Interviewer: The starting design is an antibody Fv against a ferredoxin from Halanaerobiaceae.

Target: MANPEDKFPENVRGPFFVDEGCISCGLCMEKAPYNFTFTVGDKHAIVNKQPETEEEQEQCMEALKSCPVDAIGFQ

Starting design: VH: EVQLQESGPSLVKPSQTLSLTCSVTGDSITSDQWSWIRKFPGNKLEYMGYIKLRGSARYHPSLKSRISITRDTSKNQYYLQLNSVTTEDTATYYCARNGLDYWGQGTSVTVSS VL: DIVLTQSPATLSVTPGDSVSLSCRASQSIHFVLHWYQQKSHESPRLLIKYANTLESGIPSRFSGSGSGTDFTLSINSVETEDFGMYFCQQAFSLPLTFGGGTKLEIK

Modelled complex:
């Protein structure tokens, strides 16, 4: 379970976030390409846009469920 | 350009604690995450762990009981402490930026009586 | 732990030859495989990220392919500076793991 106390500062405000457990695997960007991106240099993933459509919400939930290190949270 | 340099003893006795320092220039250690990796004789690489952005660390499960990774932000340095070493801990130790795009030169450590 | 098996262990070639190095994962890691070069007395150097993305400053004669469990590093027309060790590394799950390496040496 991702920890909101450890979320990266670059996440845009909103319910989805990436925490410091991220290992930069990139799977979240494959699942939710409109909502997740890497920071400069591929250091870690962040949420760069909160979901605005039902499709984006489902994709973000799939990214959360699929993260192999459980670094994506919803609060 | 980010540069990393390991420093510490080249010889440590069994049962003692191995302590290494990584000095970082060209980046602030508080703006990235930083790793320790070691290379055993025979070219086997092992990822040991990393220090997170806020200063806590995550460790390889096999090392968790005896490893500590810490930092001193005022010196722009981070550290490896490995307790209760044995001859099996003989290796070249590298510090690296997480993502493993920048590595130090490595420091050879022998654990021997 | 995800085991990465590299083959062959040693590859002896003449400059100008083209070669392929194999890395096989014990379970699917999707595309999350990185390749490193390590020359004698140097630290590892990142060559390729995410199976096929060439790192900045790496010559275009290097390329990567594969997904799932089977990955290949290709060097088109080997140059003398390419001799050394090559390691694959998965970043899909913890603990992060490396392959045992392939030594590329002059024939």

How does it sit?

Designer: Every structure and outcome here is computed, not measured. Numbering runs sequentially along each chain; residues marked heavy or light are the antibody's, the rest the target's. The heavy chain meets Asp6 to Phe8, Glu20 and Lys43. The light chain covers Ile23 to Gly26, Phe38, Asp42, Pro68 and Val69.

Interviewer: What does heavy Q33R do?

Designer: Heavy Gln33, in CDR-H1, rests against Phe8. The mutant scores above the start and becomes the best design so far. Arginine keeps that contact and hydrogen-bonds to the backbone of Glu20, Cys22 and Lys43. Its length and hydrogen-bond donors probably suit these loops.

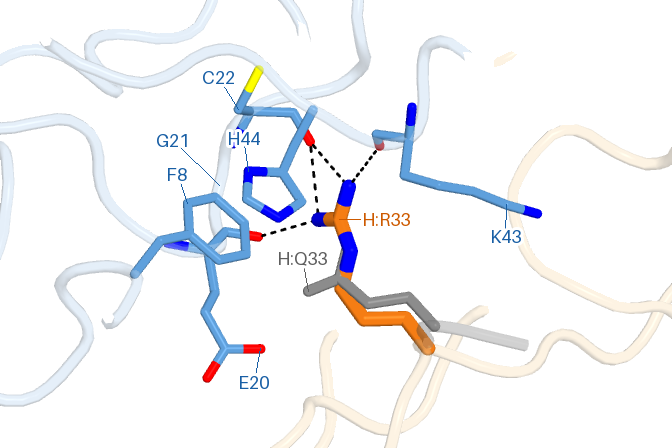
Heavy Q33R near Phe8, Glu20, Cys22 and Lys43, with the old side chain gray, the new one orange and target residues blue. Only one of the repeated predictions is pictured each time, with dashes for its possible hydrogen bonds; a bond that most other predictions lack is treated as absent in the text.

Interviewer: And light H30Y with light Y50W?

Designer: Light His30 hydrogen-bonds to Glu30; light Tyr50 bonds to the Ser24 backbone and lies against Phe38 and Asp42. The pair is predicted to bind worse. Tryptophan preserves the tyrosine's contacts, but light Tyr30 trades the Glu30 bond for packing on Leu27, and heavy Asn98 loses a backbone bond with Lys43. Those losses may be the cost.

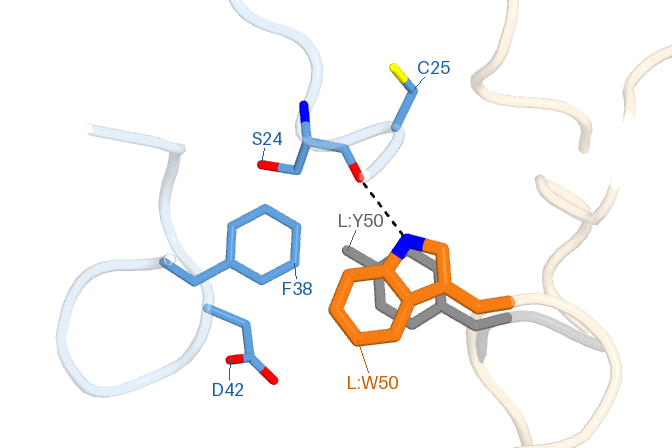
Light Y50W beside Ser24, Phe38 and Asp42.

Interviewer: What about heavy D32Y and light V32Y?

Designer: Heavy Asp32 forms a salt bridge with Lys43, and light Val32 sits against Cys25. This design scores far below the best so far. The antibody docks differently, with heavy Tyr32 at Pro68, Val69 and Asp70, and light Tyr32 bonding to the Phe74 backbone. Perhaps the original pose cannot accommodate both rings.

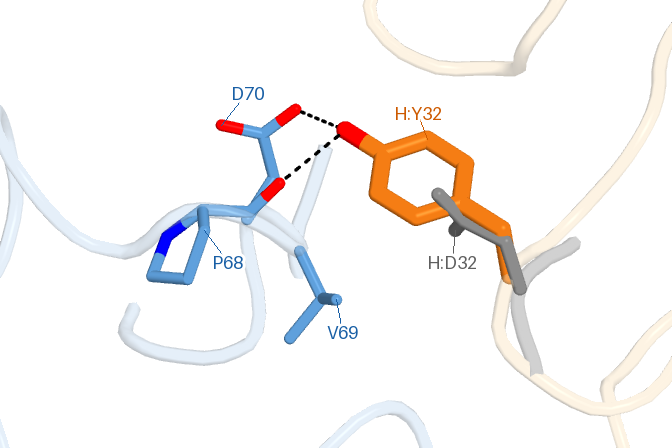
Heavy D32Y near Pro68, Val69 and Asp70, with the old binder overlaid on the new pose.

Interviewer: Suppose we make heavy R33H?

Designer: That replaces the arginine touching Phe8 and the backbone of Glu20, Cys22 and Lys43. It is computed to be unfavorable. Histidine retains only the Phe8 contact, probably because it is too short to make those bonds.

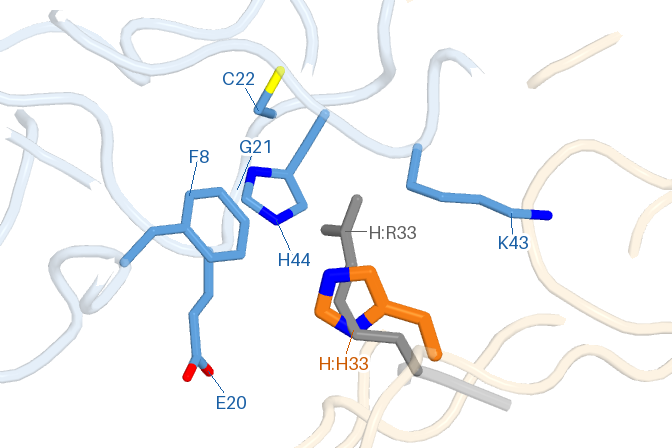
Heavy R33H among Phe8, Glu20, Cys22 and Lys43.

Interviewer: How does light V32L fare?

Designer: Light Val32 is the CDR-L1 residue against Cys25. Leucine is predicted to be severely damaging. No reliable pose emerges, so there are no contacts to explain it, though a longer side chain may simply not fit.

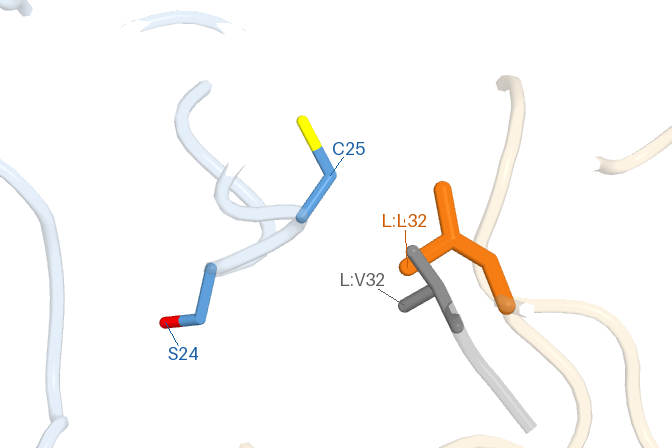
Light V32L with Ser24 and Cys25.

Interviewer: And heavy R58Y together with light A91N?

Designer: Heavy Arg58 bonds to the Gly21 backbone, while light Ala91 only grazes Ile23 and Cys25. The design is predicted to bind better, and both mutations carry forward. Heavy Tyr58 has no stable contact, but light Asn91 bonds to the Ile23 backbone, and heavy Arg33 now leans on Ile23 while releasing Glu20. An amide plausibly suits that exposed backbone, though neither mutation is isolated.

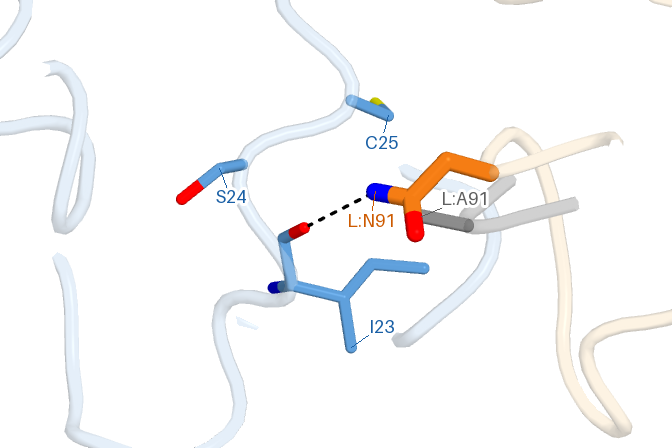
Light A91N beside Ile23, Ser24 and Cys25.

Interviewer: What if heavy D32R and R33H come with light N91A?

Designer: Heavy Asp32 pairs with Lys43, heavy Arg33 holds Cys22, Ile23 and Lys43, and light Asn91 bonds to Ile23. Changing all three is computed to be highly unfavorable. Heavy Arg32 puts positive charge against Lys43, heavy His33 bonds only to Glu20, and light Ala91 scarcely reaches the target. Repulsion and lost backbone bonds could both contribute.

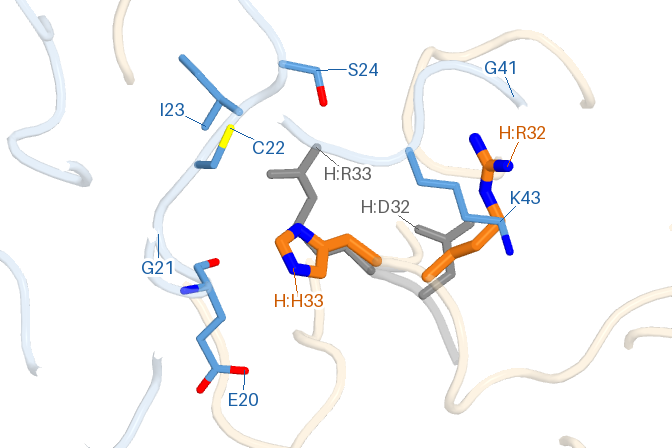
Heavy R33H and D32R near Glu20, Cys22, Ile23 and Lys43.

Interviewer: What happens with heavy R54P and light S93L?

Designer: Heavy Arg54, in CDR-H2, bonds to the backbone of Asp6 and Lys7 and forms a salt bridge with Glu20. Light Ser93 brushes Ile23 and Pro68. The design is predicted to bind much worse. In a different pose, heavy Pro54 just skims Glu20, and light Leu93 skims Met1 and Gln75. Proline has neither charge nor hydrogen-bond donors, so it likely fails to anchor this acidic patch.

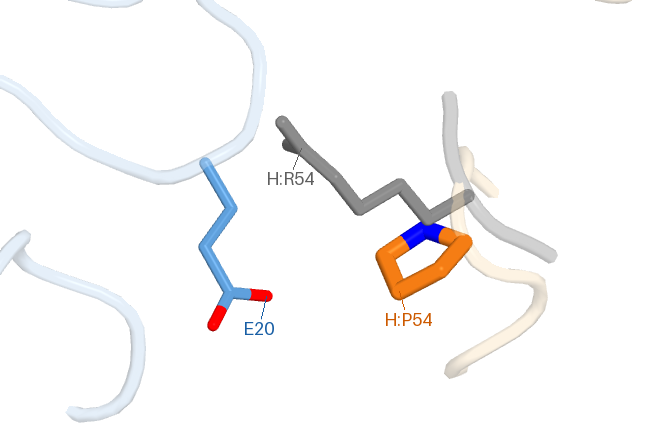
Heavy R54P near Glu20, with the old binder overlaid on the new pose.

Interviewer: And light S93M alone?

Designer: That serine has only glancing contact with Ile23 and Pro68. Methionine is predicted to be tolerated, scoring about level with the best design so far, and is not kept. It settles against Pro68, but extra packing there apparently adds little.

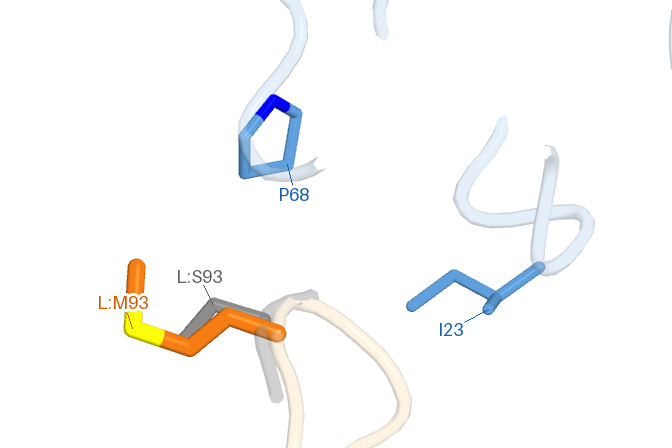
Light S93M beside Ile23 and Pro68.

Interviewer: What do heavy D32F, heavy L53F and light F92H do?

Designer: The old residues meet Lys43, Phe8, and Leu27 with Pro68, respectively. The combination is computed to be neutral and is not adopted. Each replacement keeps those neighbors, and heavy Phe53 adds His44. The salt bridges to Lys43 and Glu20 disappear, while heavy Ser56 gains a bond to Glu20. Gains and losses may cancel.

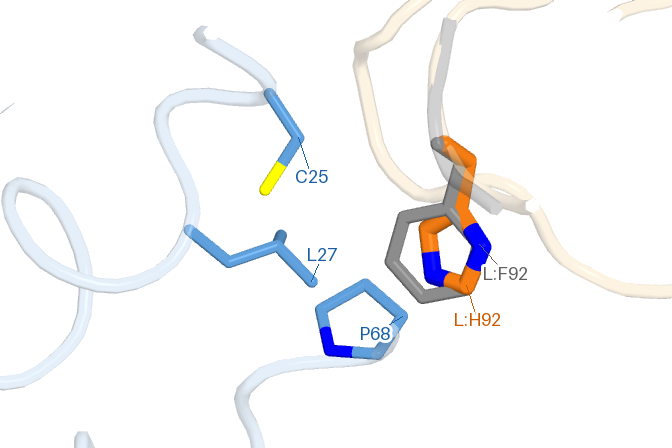
Light F92H with Cys25, Leu27 and Pro68.

Interviewer: How about heavy G99P with light E55Q and F92L?

Designer: Heavy Gly99 and light Glu55 have no consistent target contact; light Phe92 lies on Leu27 and Pro68. This set is predicted to be advantageous and becomes the best design so far. Heavy Pro99 rests on Asp42, light Leu92 fits against Cys25 and Pro68, and light Gln55 stays clear. Light Asn91 adds a bond to the Ser24 backbone. Heavy Asp27 takes over the Lys43 salt bridge as heavy Asp32 bonds to His44. A stiffer CDR-H3, a snugger fit or less negative charge facing an acidic target could each help.

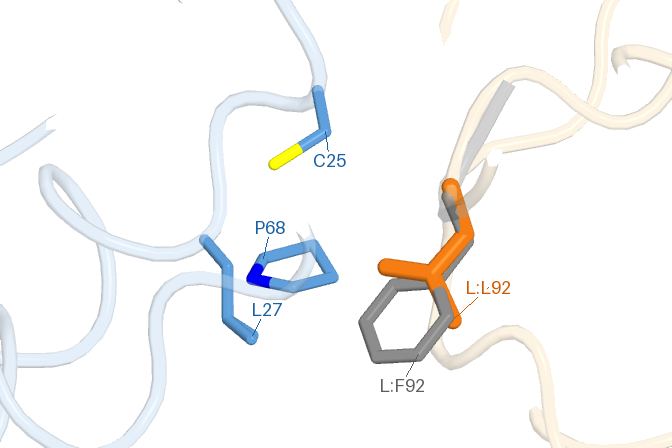
Light F92L with Cys25, Leu27 and Pro68.

Interviewer: And light L92W?

Designer: The leucine it replaces touches Cys25 and Pro68. Tryptophan scores far below it. The ring keeps both contacts and adds Leu27, but heavy Arg33 leaves Ile23, and the heavy Asp27 and Asp32 interactions rearrange. Since phenylalanine and histidine fit in earlier designs, the larger ring may exceed the available room.

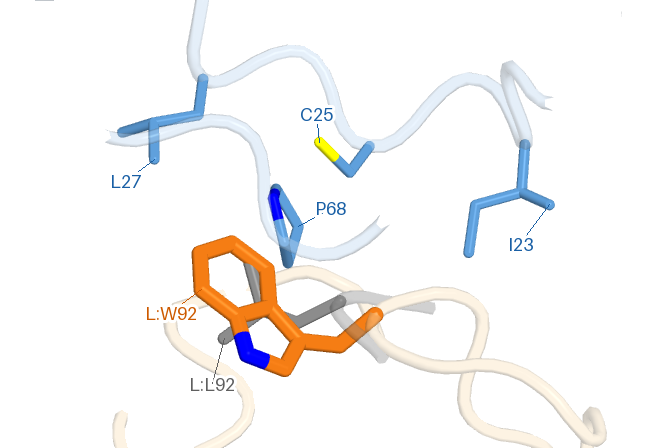
Light L92W among Ile23, Cys25, Leu27 and Pro68.

Interviewer: What comes of heavy S31A and R33A with light S93P?

Designer: Heavy Ser31 grazes Lys43, and light Ser93 grazes Ile23 and Pro68. Heavy Arg33 packs against Ile23 and bonds to Ser24 and the backbone of Cys22 and Lys43. The design is predicted to bind worse. Neither alanine holds the target, and light Pro93 hardly meets Pro68. Losing the arginine is the likeliest cause, consistent with the lone histidine mutation there.

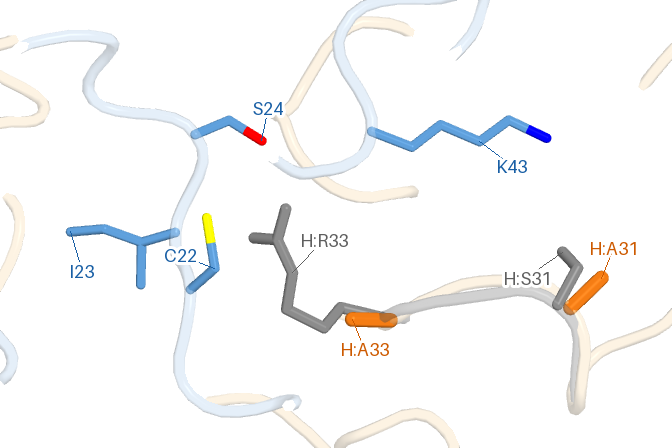
Heavy R33A and S31A near Cys22, Ile23, Ser24 and Lys43.

Interviewer: And heavy N98R with light K49R and Y50F?

Designer: Heavy Asn98 is marginally in touch with Lys43. Light Lys49, a framework residue, pairs with Asp42, and light Tyr50 meets Phe38 and the Ser24 backbone. Together the mutations are predicted to be very damaging. Light Arg49 keeps the salt bridge, but light Phe50, lying on Cys25 and Phe38, lacks the hydroxyl for Ser24. Heavy Arg98 reaches Ile23 as heavy Arg33 loses it. The missing bond or competing arginines could be responsible.

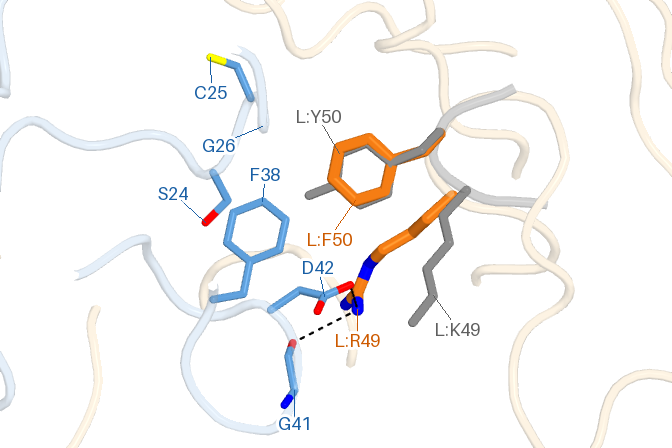
Light Y50F and K49R near Ser24, Cys25, Phe38 and Asp42.

Interviewer: What about light N91L, L92H and S93R?

Designer: In this CDR-L3 stretch, light Asn91 bonds to the Ile23 and Ser24 backbone, light Leu92 meets Cys25 and Pro68, and light Ser93 is peripheral. The result is computed to be strongly unfavorable. The complex has no dependable pose, so contacts cannot tell us why, although leucine could not reproduce the amide's bonds.

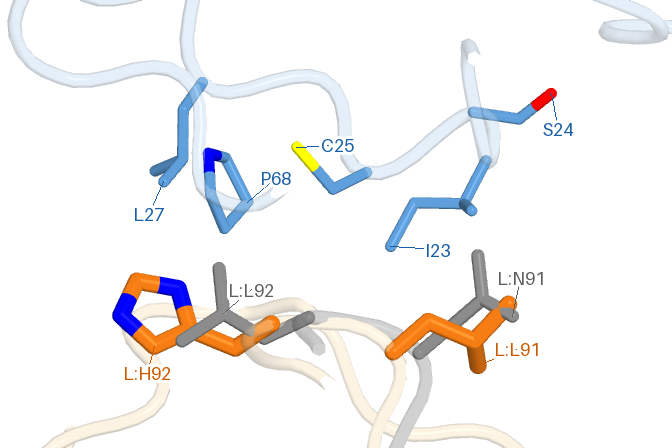
Light L92H and N91L with Ile23, Ser24, Cys25 and Pro68.

Interviewer: How does heavy S56N compare?

Designer: Heavy Ser56 makes only faint contact with Glu20. Asparagine scores below it. The contact stays faint, while heavy Asp32 swaps its His44 bond for a Lys43 salt bridge. That offers no clear explanation.

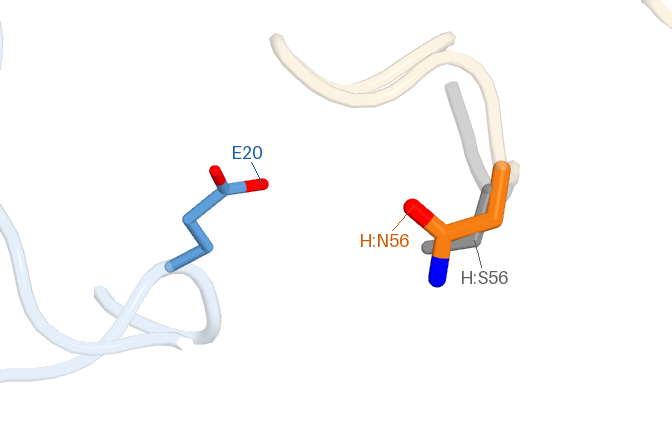
Heavy S56N beside Glu20.

Interviewer: And light Y50V, L92I and L96F?

Designer: Light Tyr50 engages Ser24 and Phe38, light Leu92 engages Cys25 and Pro68, and light Leu96 brushes Ile23. This design is predicted to bind far worse. The pose shifts: light Val50 meets Ile23, light Ile92 keeps only Pro68, and light Phe96 finds no lasting partner. Losing the tyrosine's ring and hydroxyl may loosen that side, though the effects are not separated.

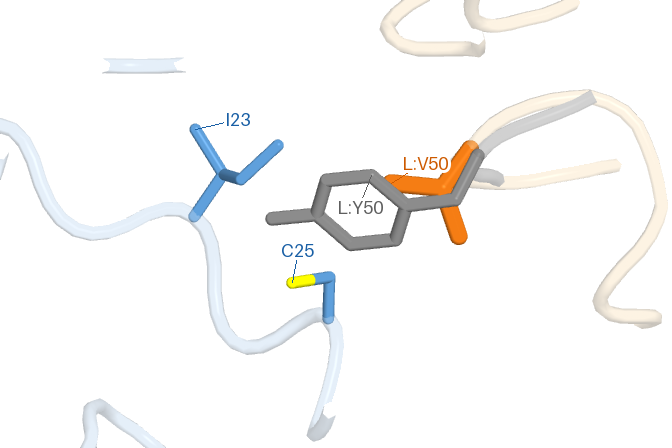
Light Y50V near Ile23 and Cys25, with the old binder overlaid on the new pose.

Interviewer: Which design comes out best overall?

Designer: The one carrying heavy Q33R, R58Y and G99P, and light E55Q, A91N and F92L. It scores far above the start, with a confidently predicted interface.

Final design: VH: EVQLQESGPSLVKPSQTLSLTCSVTGDSITSDRWSWIRKFPGNKLEYMGYIKLRGSAYYHPSLKSRISITRDTSKNQYYLQLNSVTTEDTATYYCARNPLDYWGQGTSVTVSS VL: DIVLTQSPATLSVTPGDSVSLSCRASQSIHFVLHWYQQKSHESPRLLIKYANTLQSGIPSRFSGSGSGTDFTLSINSVETEDFGMYFCQQNLSLPLTFGGGTKLEIK

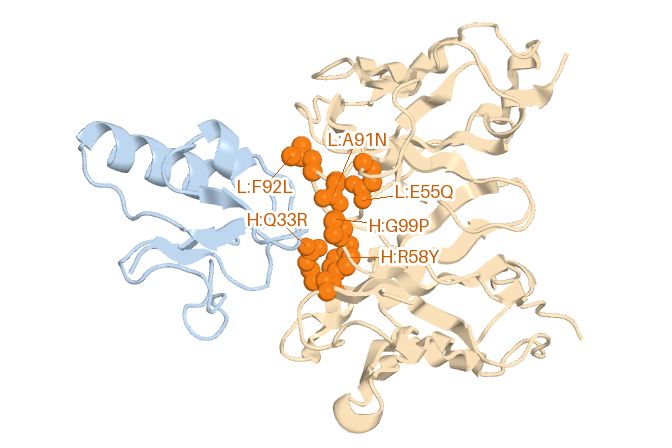
The whole final complex, target pale blue and binder pale orange, with side chains that differ from the start as orange spheres.

Interviewer: What does this target want from a binder?

Designer: The predictions favor hydrogen bonds to the backbone from Cys22 to Ser24. Arginine at heavy 33 has the clearest support. An amide at light 91 and a hydrogen-bonding aromatic at light 50 also fit, although that evidence comes from combined mutations.

Around them, the models favor arginine at heavy 54 for Asp6 and Glu20, a positive side chain at light 49 for Asp42, and aspartates at heavy 27 and 32 near Lys43 and His44. Proline at heavy 99 is compatible with Asp42. Against Cys25, they favor modest hydrophobic side chains: valine at light 32 and leucine at light 92.

They argue against enlarging light 32, putting tryptophan at light 92, shortening heavy 33 and, more tentatively, placing arginine at heavy 32, beside Lys43. Extra packing alone does not reliably improve predicted binding.